The target was a catechol 2,3-dioxygenase-like lactoylglutathione lyase family enzyme.

Target sequence: MTSSLQAVVVDCRNPQAQAAFWAKVLGRTSVERNTDEYLVSDPARQATPLYFMKVPEPRVGKNRLHLDLVTEGALDDEVSRLMALGAHFVEVRQDPATLDNPDTWAVLEDPEGNVFCAASSSTVTGWA

Starting binder sequence: DSEFLKFLNEANKEIKAMSKKDKKKLKKILKEEIKKSDGKEALALILIASIVERNLYIDDEQQ

Modelled complex:
Amino acid sequence: MTSSLQAVVVDCRNPQAQAAFWAKVLGRTSVERNTDEYLVSDPARQATPLYFMKVPEPRVGKNRLHLDLVTEGALDDEVSRLMALGAHFVEVRQDPATLDNPDTWAVLEDPEGNVFCAASSSTVTGWA
Amino acid sequence: DSEFLKFLNEANKEIKAMSKKDKKKLKKILKEEIKKSDGKEALALILIASIVERNLYIDDEQQ
């Protein structure tokens, strides 16, 4: 008997705003559980939800976990979309050219400065 | 396209290296250029302006 991953919990200062951002990024809905807790989920797709929980302390340092997103569209269009939603651009990275299938991906921050990555299925080898 | 991401990458490097004073000057210039622009050019300028704003915020946070 083993555990299942129920959700990814993200501590934040403004759970409503963070949930609104991530709901738009992921094409999901945001559901208020109470004033301090918001869920971003897609039950029809059985995707692991994001759960945003208010904490009083500000973020210190880099987040030790980050979300890694992939889109079927062009990466340029996705980066533009994410920035228009409120993400901050950090950089574009690329694997060394010596790899057989070098990946290209963008590094961004969400509105509270949490680092995440975005890629296109045309620019990365997907995960199984 | 990949040229757009390369452009953003280089723009961010350049803006990051600018003084706070020059970033503020660039912000004012971008606001005026956005008013004169449309379509893809306006979008590119708006995204550059967001990079400038983020870097100014980081500068203030470190002061």
């Amino acid at each position: 008997m083993t555990s299942s991953l129920q959700a990814v919990v993200v501590d934040c200062r403004n759970p409503q705003a963070q949930a609104a951002f991530w709901a738009k990024v992921l094409g999901r809905t945001s559901v208020e559980r109470n004033t301090d807790e918001y869920l971003v989920s897609d039950p029809a797709r059985q995707a692991t939800p994001l759960y945003f929980m208010k904490v009083p302390e500000p973020r210190v340092g880099k987040n030790r976990l980050h979300l890694d997103l992939v889109t079927e569209g062009a990466l340029d269009d996705e980066v533009s979309r994410l920035m228009a939603l409120g993400a901050h651009f950090v950089e574009v990275r690329q694997d060394p050219a010596t790899l057989d299938n070098p990946d290209t991906w963008a590094v961004l921050e969400d509105p509270e400065g949490n680092v995440f990555c975005a890629a296109s299925s045309s620019t990365v080898t997907g995960w199984a | 396209d990949s040229e757009f991401l390369k452009f953003l990458n280089e723009a961010n490097k350049e803006i990051k290296a600018m003084s706070k004073k020059d970033k503020k000057k660039l912000k004012k210039i971008l606001k005026e250029e956005i008013k004169k622009s449309d379509g893809k050019e306006a979008l590119a300028l708006i995204l550059i302006a967001s990079i400038v704003e983020r870097n100014l915020y980081i500068d203030d946070e470190q002061q």

All structures and effects on binding described here were computed, and none was tested experimentally.

The first mutant was N9Q/I48T. In the binder's first helix, N9 lay against target E91 and V92 and hydrogen-bonded to the V92 backbone, while I48, in the third helix, had no lasting target contact. The pair was predicted to destabilize the complex, so the starting design remained the current lead. Q9 reproduced the asparagine's contacts, but binder I51 lost touch with target M83. Threonine, a poorer helix former, may have unsettled the third helix, although the mutations were not separated.

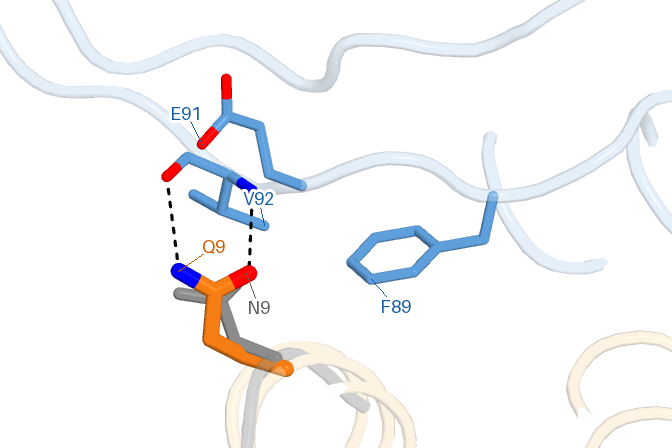
N9Q near target F89, E91 and V92, with the old side chain in gray, the new one in orange and target residues in blue. Dashes in these pictures mark polar contacts in a single prediction; only those that persist from model to model count as bonds in the text.

F4V/L47E altered two residues facing a target helix, where F4 rested on D76 and L47 on S80 and M83. This mutant was predicted to bind worse and was dropped. V4 still reached D76 and E47 added a hydrogen bond to S80, but binder I51 and R54 lost contact with target M83 and H88, respectively. The new bond probably did not repay the cost of placing a charge against methionine.

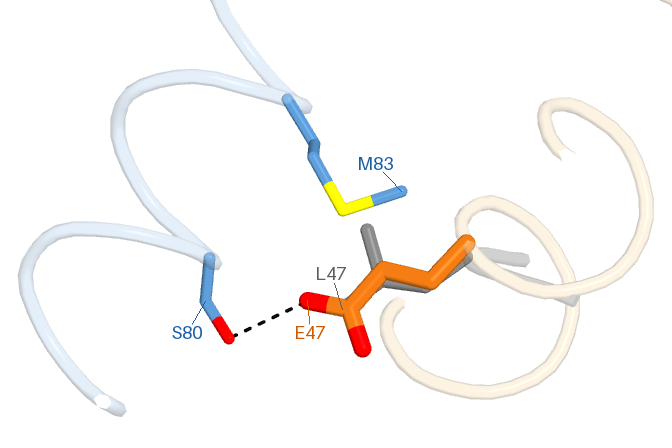
L47E beside target S80 and M83.

Next came D1L/L45W/S50N. Binder D1 made a backbone hydrogen bond to target D76 but also brought a like charge near it; L45 had no steady partner on the target, and S50 only grazed M83. The modelled interface improved, and this mutant became the current lead. L1 settled on target V92, binder S2 gained a hydrogen bond to D76, and W45 stayed off the interface. N50 leaned on M83 and hydrogen-bonded to the target backbone at M83, A87 and F89. An amide can both donate and accept such bonds, so N50 plausibly helped, as did removing the charge repulsion.

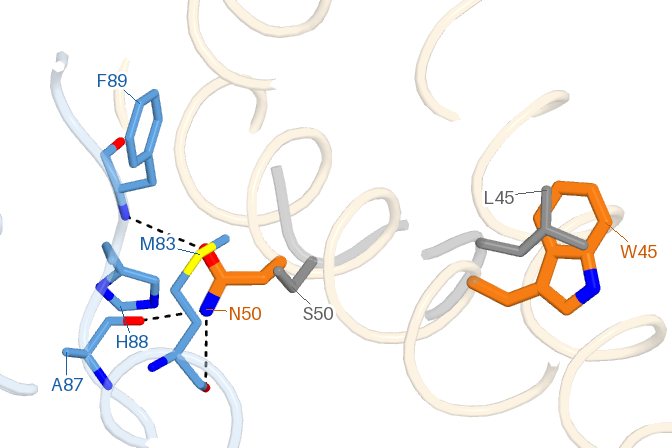
S50N and L45W, with target M83, A87, H88 and F89.

L5F/I51L/R54E was built on that lead. L5 nestled among target L75, D76, V79 and V92, I51 touched M83 and F89, and R54 lay along H88 and V90 while forming a salt bridge with E109. The combination was computed to be highly unfavorable and was discarded. No reliable pose emerged, but a glutamate facing E109 would be expected to repel it, and phenylalanine may have overfilled the leucine's site.

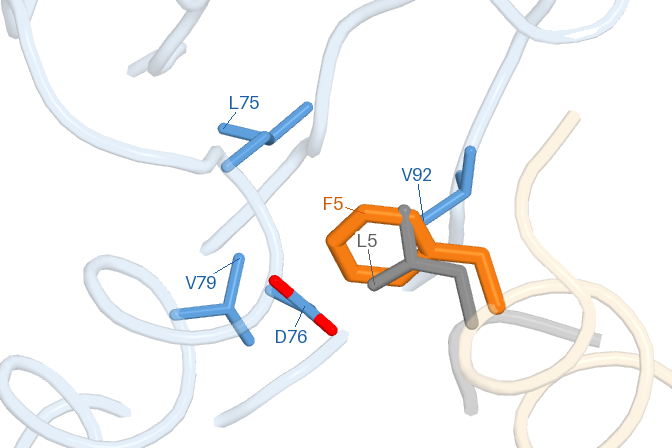
L5F amid target L75, D76, V79 and V92.

L1V/L5I put beta-branched residues in place of two leucines that shared target V92, with L5 also reaching L75, D76 and V79. Predicted binding was much worse, and both leucines stayed. V1 lost steady contact, I5 kept only V92, and binder N9 lost its hydrogen bond to the V92 backbone. Since isoleucine matches leucine in size, shape seemed to matter at position 5, though V1 may have shared the blame.

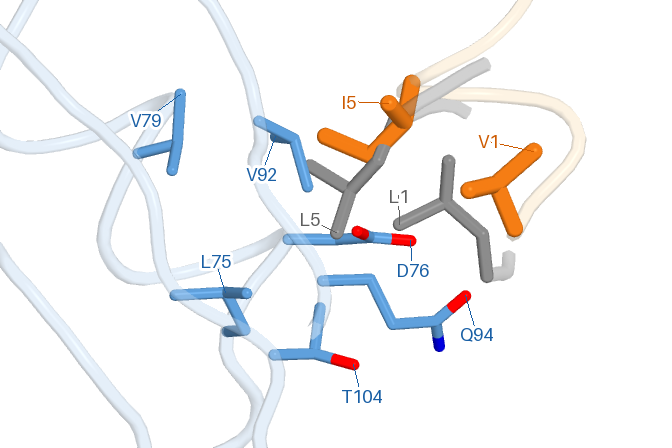
L5I and L1V, with target L75, D76, V79, V92, Q94 and T104.

In N9Y/L47F, aromatic rings replaced the asparagine bonded to the target's V92 backbone and the leucine covering its S80 and M83. The modelled interface deteriorated sharply, leaving the lead unchanged. F47 kept the leucine's partners, but Y9 gave up V92 and merely brushed target F89. Tyrosine probably could not position a polar group where the amide had met the backbone.

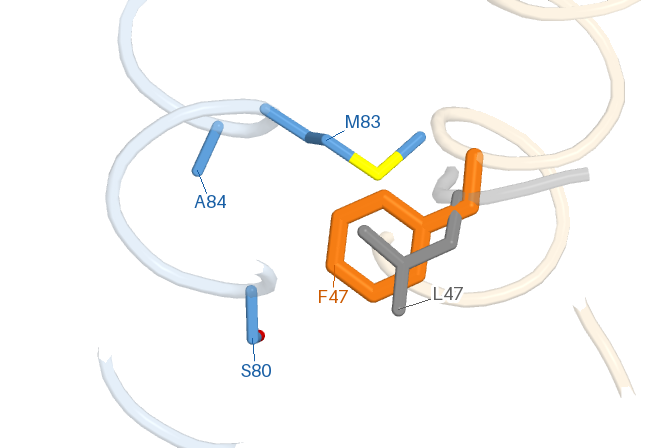
L47F next to target S80, M83 and A84.

F4I/L43F changed the phenylalanine lying on target D76 and a third-helix leucine that skimmed target S80 and A84. The mutant was far inferior by the score and was set aside. It could not be placed on the target with confidence, so no contacts showed whether the lost ring or the added one was responsible.

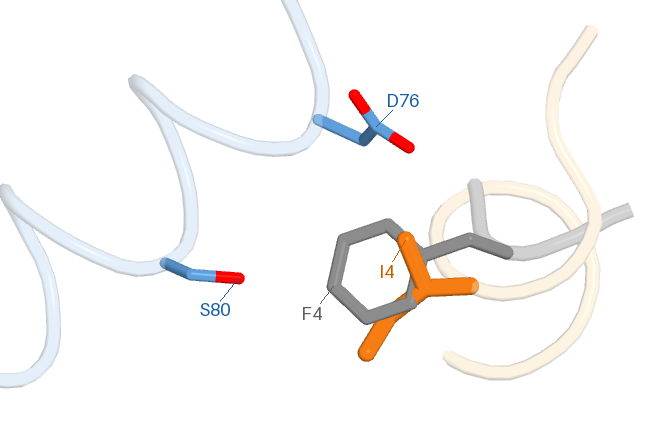
F4I near target D76 and S80.

F4L/L8H/L43F revisited those positions and also replaced L8, which sat against target M83 and F89. It was predicted to destabilize the complex severely and was not kept. The pose was again uncertain. Polar histidine would be a poor partner for that hydrophobic patch, but L43F, shared with the previous mutant, was also a suspect.

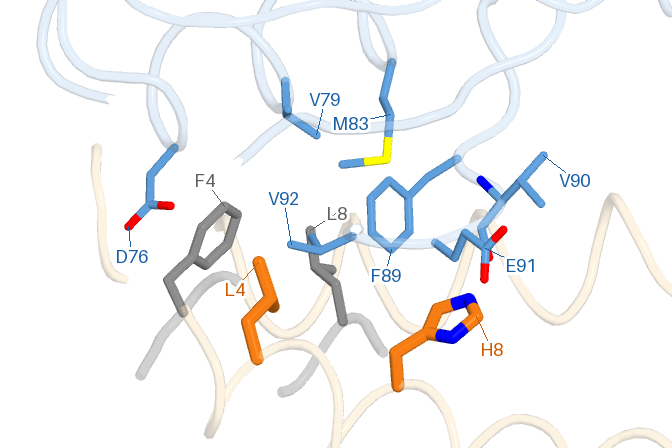
L8H and F4L, with target residues including D76, V79, M83 and F89.

E14I/K27Q involved residues in the binder's first and second helices, neither in steady contact with the target. The pair was computed to be favorable and joined the current lead. Neither new residue engaged the target, so contacts did not explain the gain; an effect on the binder's own fold was one possibility.

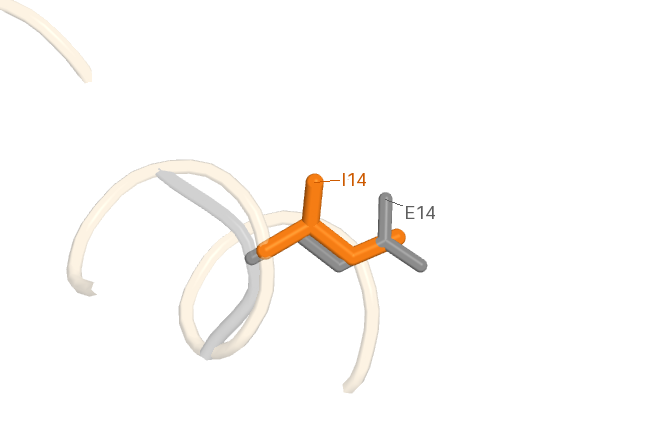
E14I, with no target residue close enough to be drawn.

L1P/I51M replaced the terminal leucine on target V92 and the isoleucine on target M83 and F89. The mutant was predicted to bind worse than the current lead and went no further. P1 touched V92, Q94 and T104 of the target, and M51 kept the isoleucine's partners. However, binder L5, N12 and N50 lost packing against D76, F89 and M83, respectively, suggesting that gains at the edge did not offset a looser center.

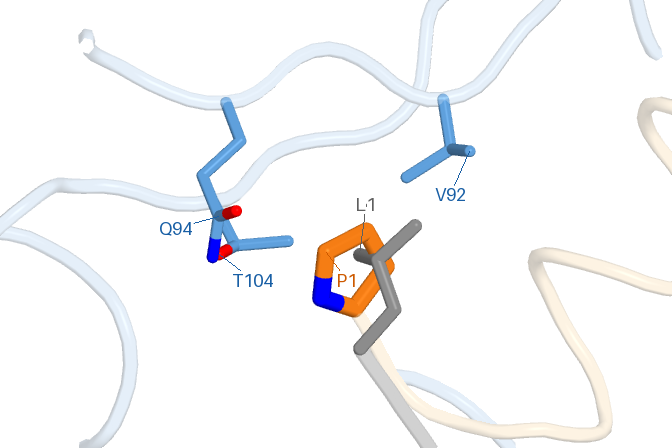
L1P alongside target V92, Q94 and T104.

L47K/N50D/R54G reworked the third helix, where L47 touched target M83, N50 bonded to the target backbone and R54 paired with target E109. By the score it was greatly inferior, and the lead stood. The model offered no dependable pose. Aspartate lacks asparagine's hydrogen-bond donor, while glycine removes the salt bridge and weakens helices, so several causes were plausible.

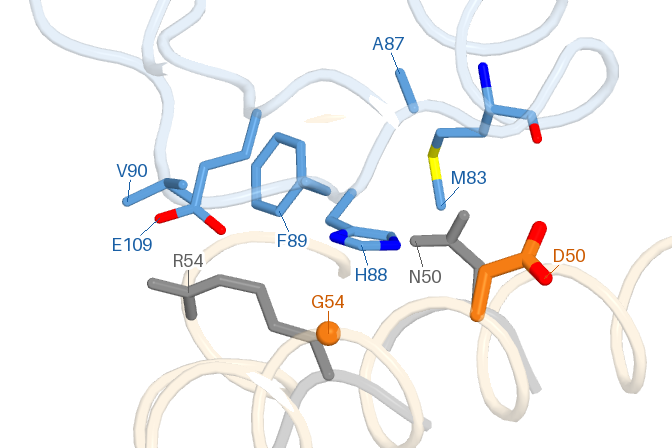
N50D and R54G, with target M83, A87, H88, F89, V90 and E109.

L8V/N50Y/R54F shortened the leucine on target M83 and F89 and put rings in place of the backbone-bonding asparagine and the arginine at target E109. These mutations were computed to be strongly unfavorable and were rejected. No trustworthy arrangement was found, perhaps because bulky rings could not recreate either polar interaction.

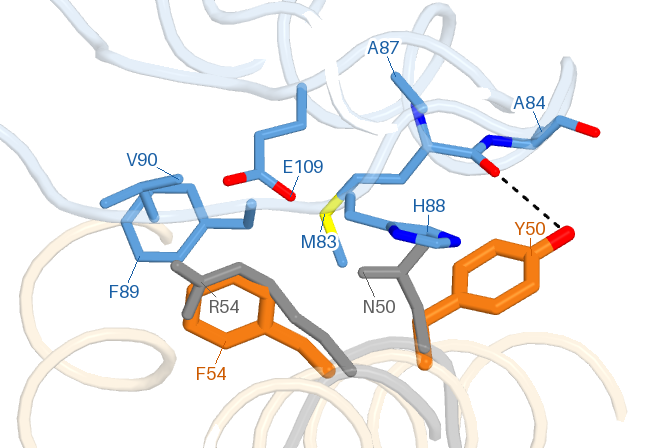
N50Y and R54F near target residues including M83, H88, F89 and E109.

Another triple mutant, L8H/R54N/Y57H, changed the same leucine and arginine along with Y57, which only just reached target R59. Much weaker binding was predicted, and nothing was carried forward. The binder's placement was unresolved. Asparagine was probably too short, as well as uncharged, to replace arginine opposite target E109, and H8 again put polarity in a hydrophobic position.

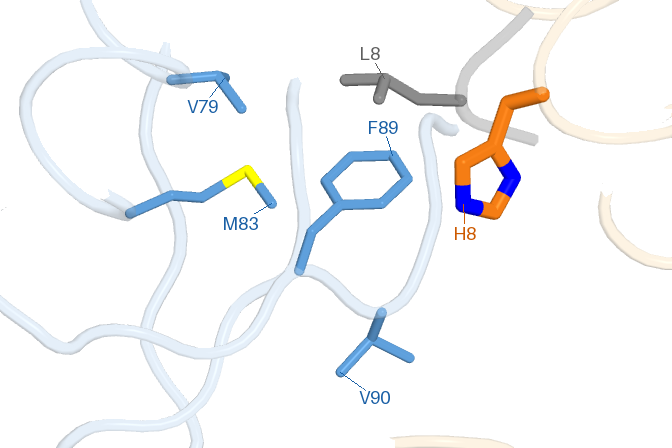
L8H with target V79, M83, F89 and V90.

L8F/L43I kept both sites hydrophobic, exchanging the leucine on target M83 and F89 and the one at the fringe of S80 and A84. The modelled complex was markedly destabilized, so the leucines were retained. F8 touched the same partners as L8, and I43 had no steady target contact. These small differences hardly explained so large a loss, though the rigid ring may have fitted poorly.

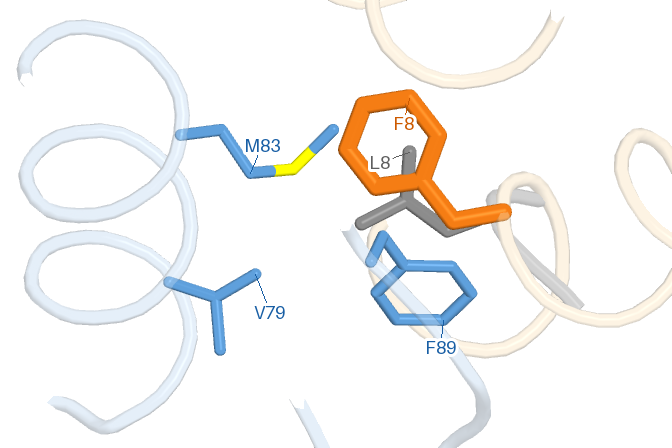
L8F beside target V79, M83 and F89.

I51V/R54K trimmed the isoleucine on target M83 and F89 and the arginine spanning target H88, V90 and E109. The modelled interface deteriorated greatly, and the mutant was abandoned. V51 scarcely reached M83, while K54 kept H88 and the salt bridge but lost V90. Binder N12 and N50 also loosened their hold on F89. Preserving charge and hydrophobicity was apparently insufficient when both side chains shrank.

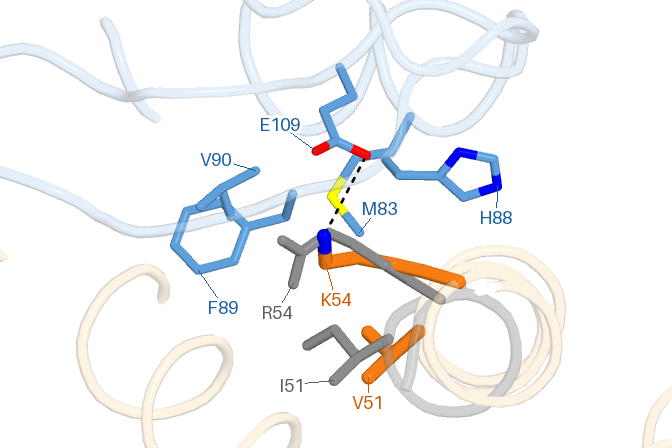
R54K and I51V, with target M83, H88, F89, V90 and E109.

N9D/R54V substituted the residues bonded to the target's V92 backbone and E109 side chain. It was predicted to bind far worse, and the lead held. No convincing pose was obtained. Valine cannot form a salt bridge, and aspartate may have lost the backbone bond while adding negative charge near target E91.

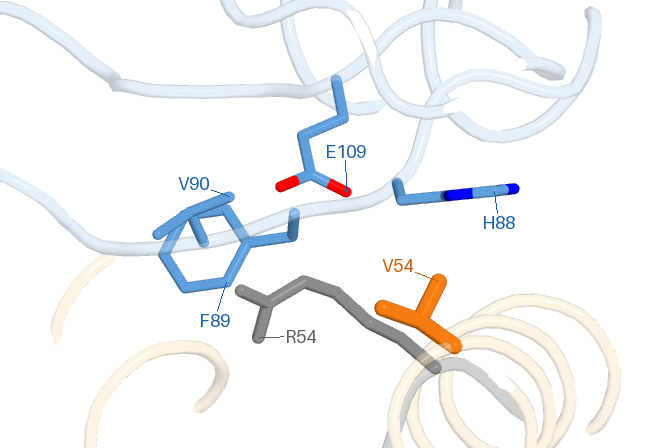
R54V near target H88, F89, V90 and E109.

N9Q/Y57R lengthened the amide bonded to target V92 and replaced the tyrosine at the edge of target R59. This pair was predicted to stabilize the complex and became the current lead. Q9 kept the backbone bond and added contact with target F89, while R57 formed a salt bridge with E109 despite the nearby positive charge of R59. Binder F4 spread onto target V79 and S80, although N50 and I51 let go of F89. Because N9Q had lost when paired with I48T, the new salt bridge was a likely contributor, but neither mutation was tested alone.

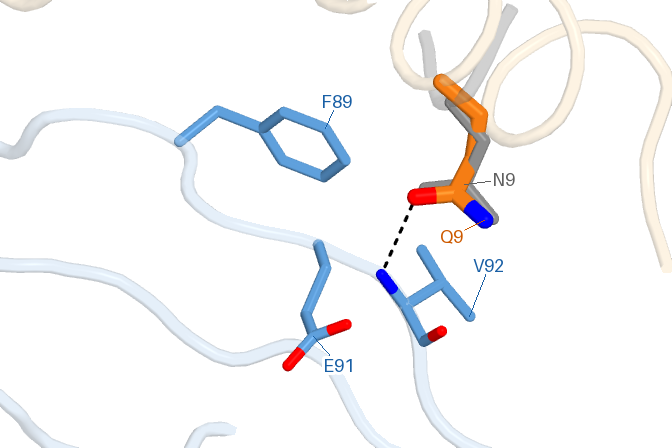
N9Q with target F89, E91 and V92.

L47R/E53L changed the leucine resting on target M83 and a third-helix glutamate in marginal contact with target H88. It was inferior to the new lead by the score and was not adopted. R47 hydrogen-bonded to target S80 and L53 lay against H88, but binder N50 traded its backbone bond at M83 for one at F89, and I51 left M83. As with L47E, a charged residue may have disturbed the fit around the methionine.

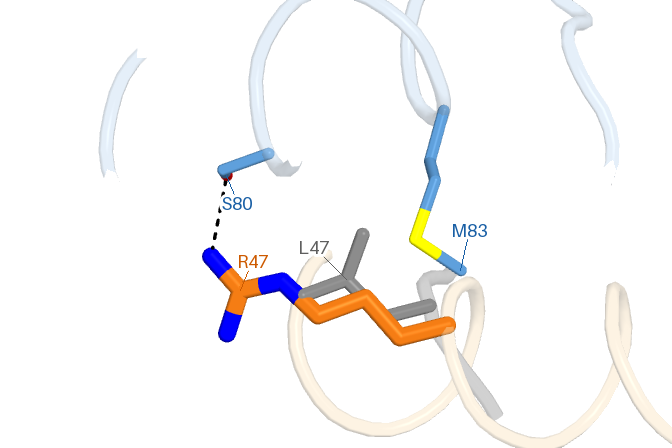
L47R next to target S80 and M83.

N50L/R54L placed leucines where N50 bonded to the target backbone at M83 and A87 and where R54 met target H88, V90 and E109. The result was computed to be very unfavorable, and the lead was kept. The model did not settle on a credible pose, consistent with leucine's inability to supply either side-chain hydrogen bonds or charge.

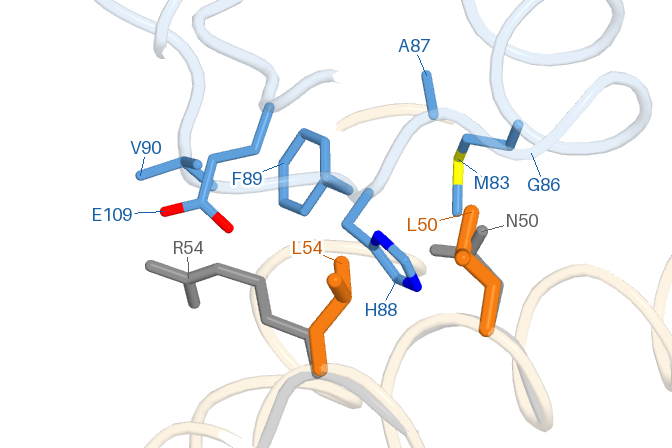
N50L and R54L overlaid on the earlier design's pose, with target residues including M83, A87, H88 and E109.

The best design overall carried D1L/N9Q/E14I/K27Q/L45W/S50N/Y57R. It was predicted to bind far better than the starting design, and its interface was modelled with confidence.

Final binder sequence: LSEFLKFLQEANKIIKAMSKKDKKKLQKILKEEIKKSDGKEALAWILIANIVERNLRIDDEQQ

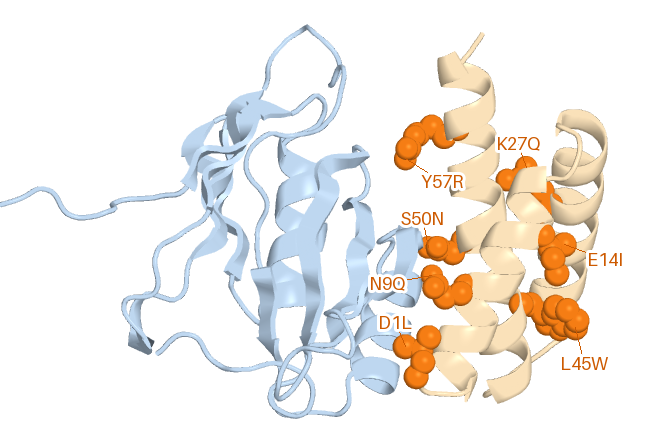
The final complex, with the target in pale blue, the binder in pale orange and side chains that differ from the start as orange spheres.

The predictions favored a binder that covered the target's hydrophobic L75, V79, M83, F89 and V92 with closely fitting side chains: phenylalanine at binder position 4, leucine at 5, 8 and 47, and isoleucine at 51. They also favored amides at binder positions 9, 12 and 50, which hydrogen-bonded to the target backbone at V92, at V90, and at M83 and A87, respectively. Target E109 was best met by arginine at binder position 54, joined by another at 57, while binder E61 paired with target R59. At the binder's N terminus, the preferred design had leucine on V92 and serine bonded to D76, with no aspartate to repel it.

The changes to avoid, by these predictions, were charge at binder position 47, polarity at 8, altered size or branching at 4, 5, 8 and 51, and loss of the amides at 9 and 50. Every mutant lacking R54 was predicted to bind far worse, even the one with lysine. Since mutations always came in groups, these preferences were inferred from recurring patterns, and an added contact often failed to help when existing ones loosened.